# Interface mutations in a minibinder against KaiB 1

The target was KaiB 1 from Bacteroidota.

Target sequence: MTNEEPGEVEKNGQEEVEFVLRLYVIGASSNSVRAITNLKDICETYIKGRYSLDIIDVYQQKEIAEAQQLIALPLLIKTFPLPERRLIGDMSDKDRVLRGLGIIV

Starting minibinder sequence: MSKEIKKPFKKNPEGLNIYFDKGVLYYQKKDGSFVPFQRIPSGDPKIKVIPEENRAEITFKDKDKKRKIIAEIYEGKDGNYTLDLYPEEIEEN

Every structure and binding outcome described here was predicted by computation, and none was measured.

## Binder strands 2 and 3 at the target's I71 loop

The first design carried F37->L in binder strand 3, and its predicted affinity sank below that of the starting design. Binder F37 had only grazed target A72 and I88, yet with leucine the binder could not be placed reliably on the target. Such light contacts did not explain the loss, and the starting design remained the current lead.

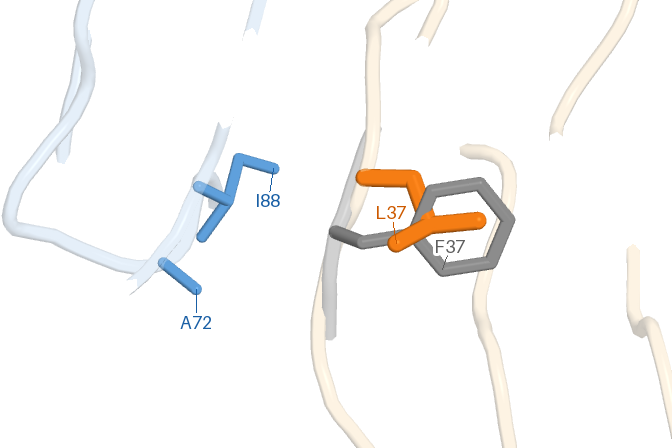
Binder mutation F37->L beside target A72 and I88, with the old side chain in gray, the new one in orange and target residues in blue. Throughout, dashed lines are the polar contacts of just the one model drawn; only those that persist from model to model count as bonds in the text.

In the V24->I design, predicted recognition of the target improved over the current lead. Binder V24, in strand 2, had packed against target I71, whereas isoleucine, also branched and hydrophobic but one carbon larger, only brushed it. The contacts therefore did not account for the gain. V24->I was carried forward.

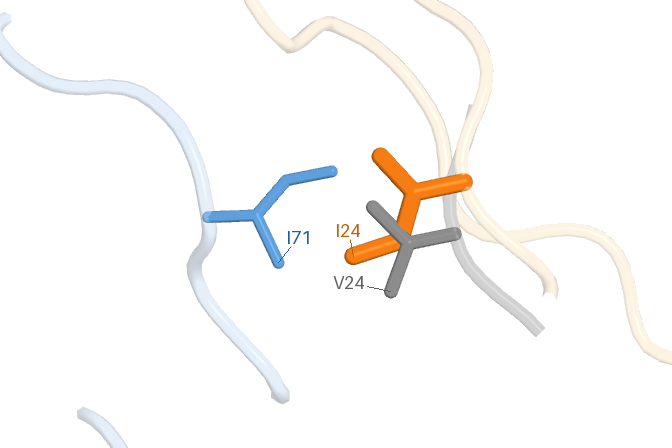
Binder mutation V24->I beside target I71.

The complex between the target and the F37->M design was predicted to be far less tight than that of the current lead. The phenylalanine ring had made glancing contact with target I71, A72 and I88. With flexible methionine in its place, no dependable binding arrangement emerged, and the mutation was set aside.

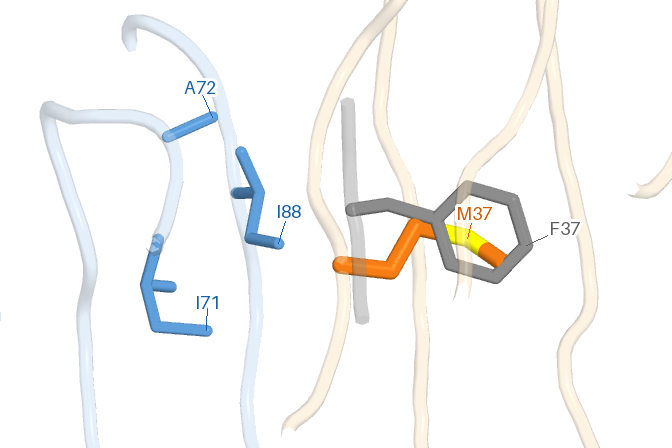
Binder mutation F37->M with target I71, A72 and I88.

## Binder strand 7 and position 37 around the target's R85–I88 strand

The binder with Y81->H, in strand 7, was predicted to underperform the current lead by a wide margin. Binder Y81 had rested against target I88, and the histidine design had no well-defined position on the target. A smaller, more polar ring offers less surface to an aliphatic side chain, which may have mattered in this particular sequence background.

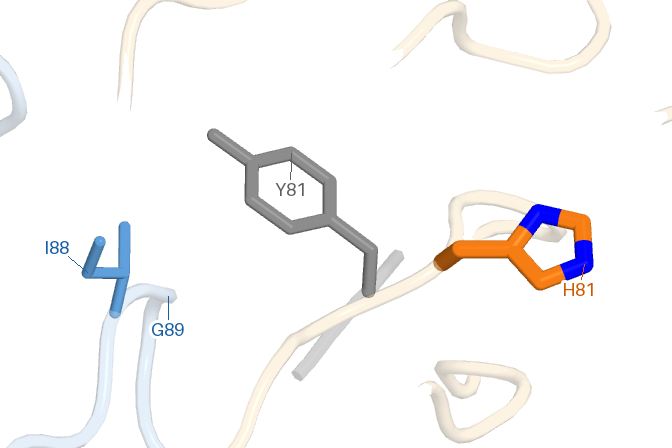
Binder mutation Y81->H, with the variant laid onto the earlier design's pose, beside target I88 and G89.

The next design carried Y86->E and fell far short of the current lead in modelled binding. Binder Y86, further along strand 7, had packed against target R85. Glutamate could in principle pair with that arginine, but no trustworthy complex was obtained. This suggested that a broad ring lying against the arginine was worth more here than an opposite charge.

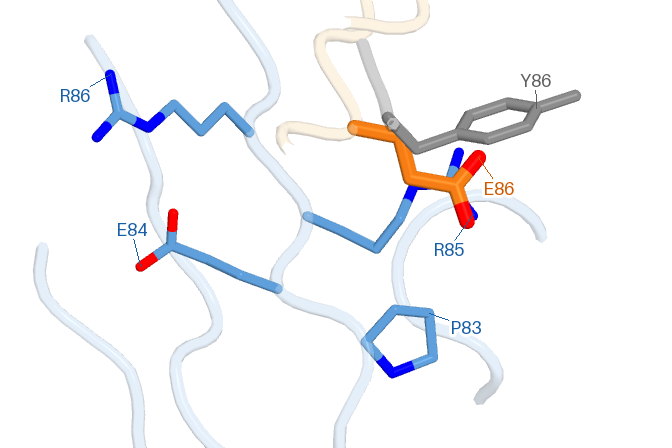
Binder mutation Y86->E with target P83, E84, R85 and R86.

The F37->I design's computed affinity dropped far below that of the current lead. Binder F37 had lightly touched target I71, A72 and I88, and with isoleucine the binder's placement became uncertain. Hydrophobic character alone appeared insufficient to replace the ring in this background.

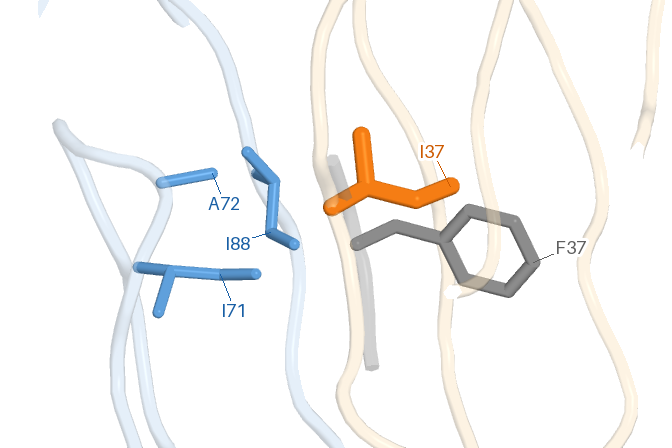
Binder mutation F37->I with target I71, A72 and I88.

In the L85->A design, predicted recognition was far poorer than in the current lead. Binder L85, in strand 7, had formed a backbone hydrogen bond with target R86 and packed against it, while the alanine design yielded no credible complex. Alanine can make the same backbone bond, so the loss probably arose from the side chain, whose bulk may have steadied the strand.

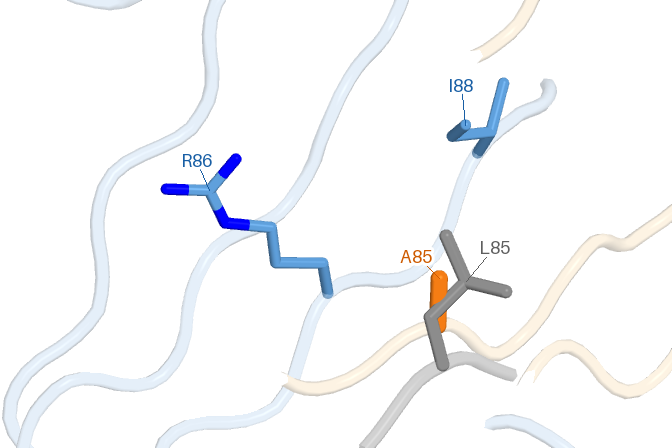
Binder mutation L85->A with target R86 and I88.

The F37->Y design was predicted to bind the target far less tightly than the current lead. Tyrosine kept the ring that had skimmed target I71, A72 and I88 and added a hydroxyl, and the binder no longer settled into a clear position. The polar group may have been hard to accommodate among these nonpolar residues.

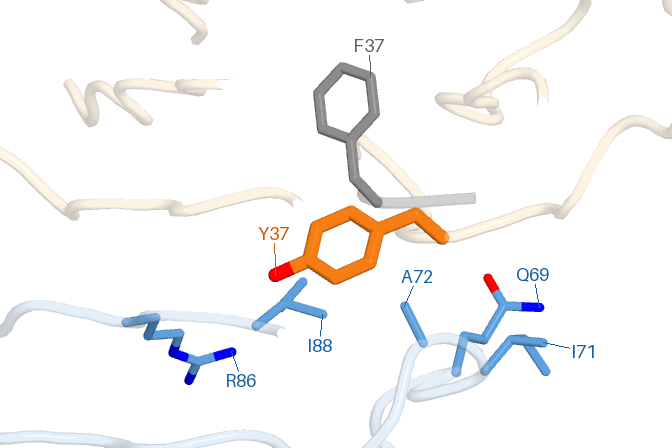
Binder mutation F37->Y with target Q69, I71, A72, R86 and I88.

The binder with L83->I was predicted to outbind the current lead. At this strand 7 position, both leucine and isoleucine made a backbone hydrogen bond with target I88 and packed against it, so no new contact explained the gain. Isoleucine branches at its beta carbon and favors extended backbones, which may have stabilized the pairing of the binder and target strands. L83->I joined V24->I in the current lead.

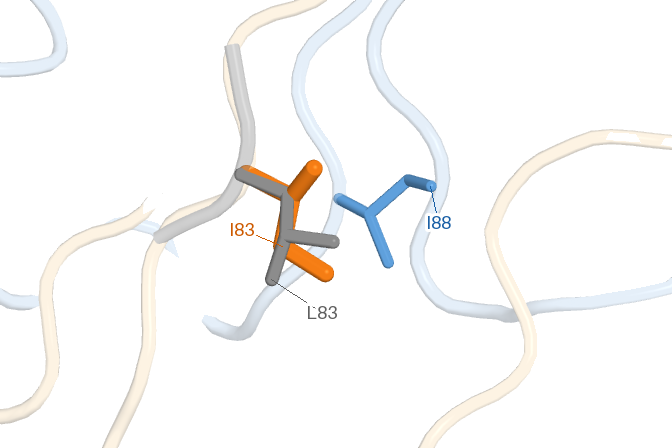
Binder mutation L83->I beside target I88.

Y81->H was then made in this new background, giving a design that roughly matched the current lead in modelled binding. Tyrosine had packed against target I88 and G89, whereas histidine only grazed those residues and D90. Elsewhere, binder R39 gained packing against target Q69, and binder T82 lost its packing against target R96. The contrast with the earlier histidine design suggested that L83->I had made the interface less dependent on the tyrosine. Y81 was retained.

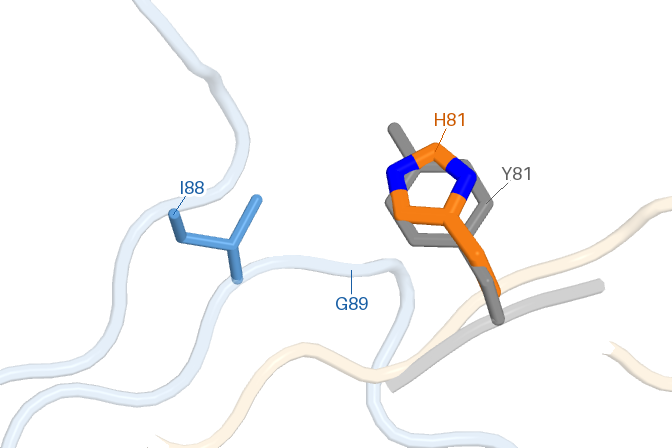
Binder mutation Y81->H with target I88 and G89.

When L85->A was repeated with I83 present, predicted affinity sank far below that of the current lead. Binder L85 had held its backbone hydrogen bond to target R86, and alanine again left the complex unresolved. Leucine had shown no close packing against the target in this lead, which pointed toward a role in supporting the binder's own strand.

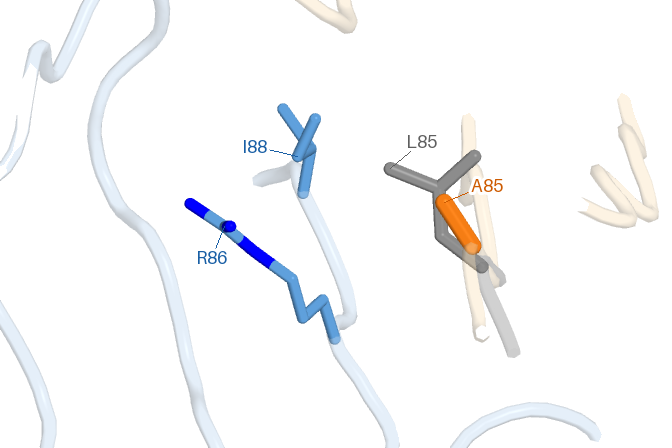
Binder mutation L85->A beside target R86 and I88.

In the design that repeated F37->I, computed recognition was poorer than in the current lead. This time the binder kept a defined position, and isoleucine brushed target I71 and I88 just as phenylalanine had. The penalty was milder than before L83->I, but the contacts did not reveal its cause.

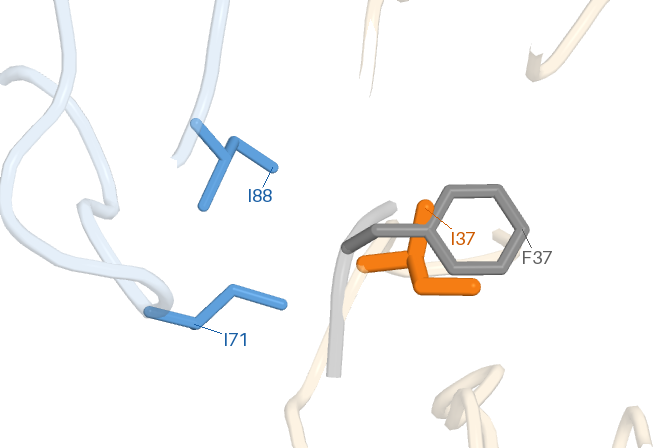
Binder mutation F37->I with target I71 and I88.

The complex formed by the L85->W design was predicted to be far weaker than that of the current lead. Tryptophan preserved the backbone hydrogen bond with target R86 and added packing against that residue, so the contacts alone did not explain the loss. Together with the alanine designs, this implied that binder position 85 needed a side chain close to leucine in size and shape.

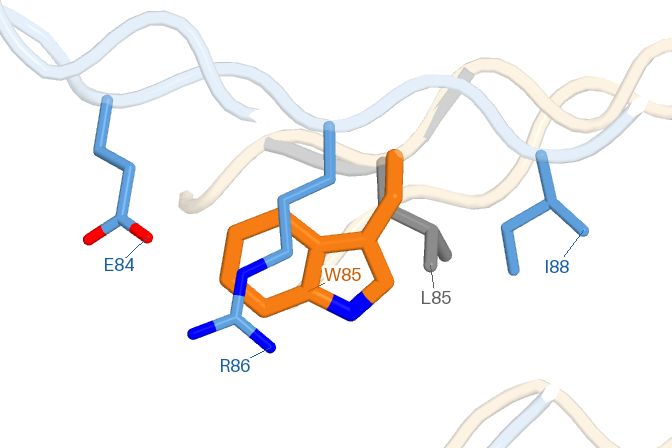
Binder mutation L85->W with target E84, R86 and I88.

## Binder position 82 at the target helix

The binder with T82->F, in strand 7, was expected to outbind the current lead. Threonine had packed only against target R96, whereas phenylalanine also reached V97 in the same helix and L87 in the target strand. Elsewhere, binder R39 gained packing against target Q69, and binder Y81 lost its packing against target I88. The large ring probably helped by covering a nonpolar patch between helix and strand that threonine was too short to reach. T82->F was carried forward.

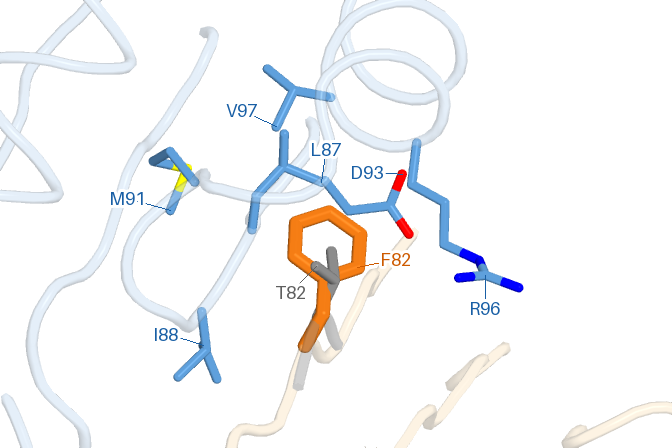
Binder mutation T82->F with target L87, I88, M91, D93, R96 and V97.

The following design carried F82->M and underperformed the current lead in predicted binding. Methionine still lay against target R96 and V97 but gave up the packing against L87. As with threonine, the side chain engaged the helix without the strand, supporting the inference that spanning both was useful. F82 stayed.

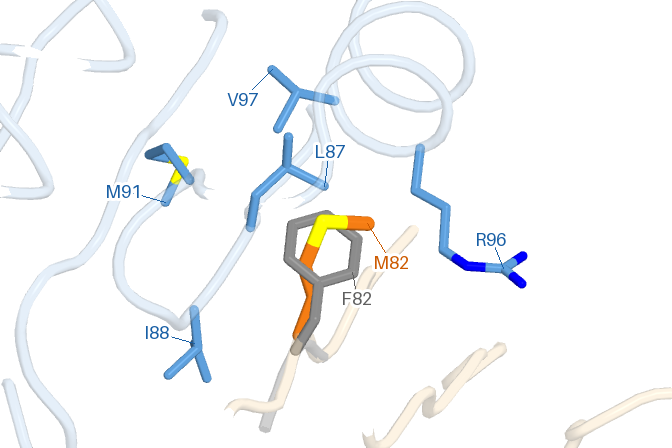
Binder mutation F82->M with target L87, I88, M91, R96 and V97.

## Binder strands 3 and 6 at the target loop and helix

F37->M was made again, now alongside I24, F82 and I83, and predicted affinity rose above that of the current lead. Phenylalanine had grazed target I71, A72 and I88, while methionine grazed I71, R86 and I88. The neighboring binder residue P36 gained a backbone hydrogen bond and packing with target A72, and binder R39 lost its packing against target Q69.

Methionine's flexibility may have let strand 3 settle against the target loop once strand 7 was better anchored. The same mutation had been strongly unfavorable before L83->I and T82->F, although no design showed whether one or both caused the reversal. F37->M was carried forward.

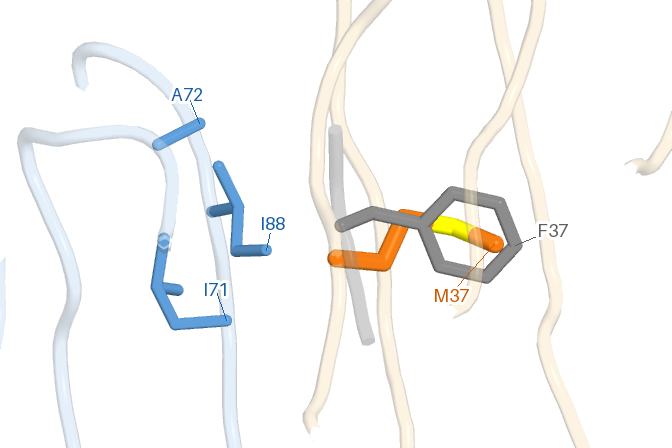
Binder mutation F37->M beside target I71, A72 and I88.

In the P36->K design, modelled recognition was poorer than in the current lead. Binder P36 had packed against target L70, I71 and A72. Lysine kept the backbone hydrogen bond with A72 but packed only against I71. The compact, rigid proline ring probably fitted this hydrophobic loop better than a long charged chain, and it was retained.

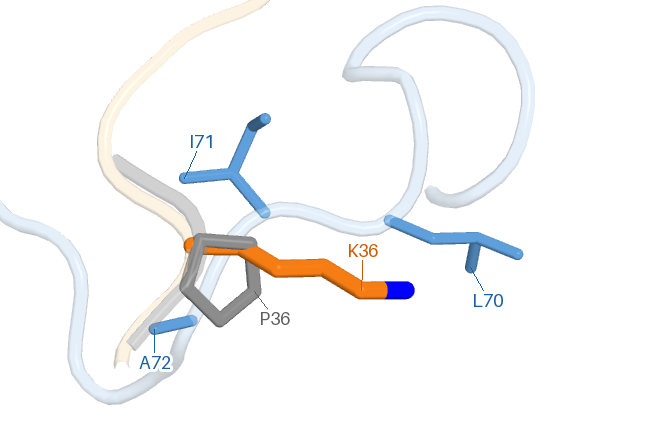
Binder mutation P36->K with target L70, I71 and A72.

The Y74->D design was predicted to bind less tightly than the current lead. Binder Y74, in strand 6, had packed against target R96. Aspartate maintained that contact and added a salt bridge to R96, but it also brought a negative charge close to target D93. Repulsion, perhaps with the cost of stripping water from the carboxylate, appeared to outweigh the new ion pair. Y74 was kept.

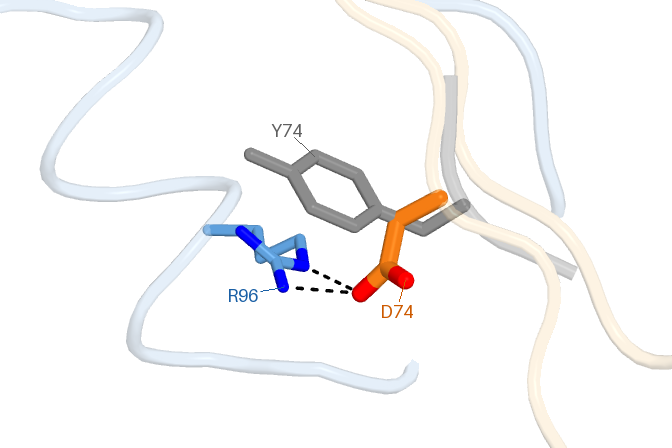
Binder mutation Y74->D beside target R96.

## The whole interface

The best design overall combined V24->I, F37->M, T82->F and L83->I. Its predicted binding was far better than that of the starting design, and its interface was modelled with confidence.

Final minibinder sequence: MSKEIKKPFKKNPEGLNIYFDKGILYYQKKDGSFVPMQRIPSGDPKIKVIPEENRAEITFKDKDKKRKIIAEIYEGKDGNYFIDLYPEEIEEN

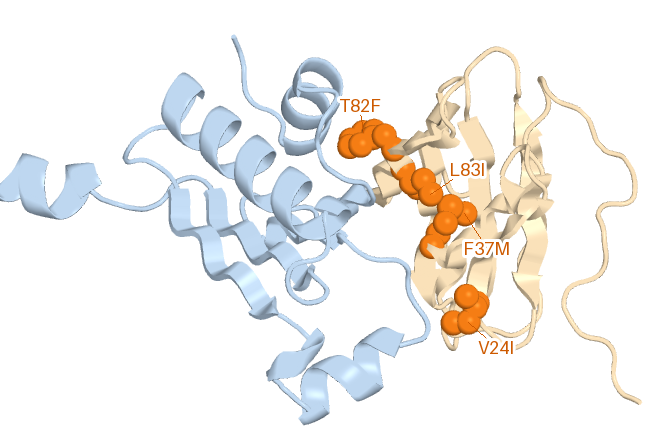
The whole final complex, with the target in pale blue, the binder in pale orange and the side chains that differ from the start as orange spheres.

For this target, the predictions favored a binder built around strand pairing, with binder positions 83 and 85 making backbone hydrogen bonds to target I88 and R86, respectively. Isoleucine was preferred at 83 and leucine at 85. An aromatic ring was favored at 82, spanning target L87, R96 and V97, and another at 86, against target R85. The final interface also included a salt bridge from binder D84 to target R85, a hydrogen bond from binder N80 to target S92 and packing of binder P87 against target P83, although these positions were never varied.

At the target's L70–A72 loop, the predictions favored nonpolar binder residues, with isoleucine at 24 and proline at 36. Position 37 depended on context: phenylalanine was preferred in the earlier backgrounds, and methionine in the one containing F82 and I83. At the target helix, tyrosine was favored at binder position 74, while position 81 tolerated histidine in place of tyrosine only after L83->I.

The predictions argued against greatly shrinking or enlarging binder L85, exchanging the F82 ring for methionine, or placing tyrosine, leucine or isoleucine at 37 in the backgrounds tested. They also disfavored lysine at 36 and acidic replacements for Y74 and Y86, even though both tyrosines faced target arginines.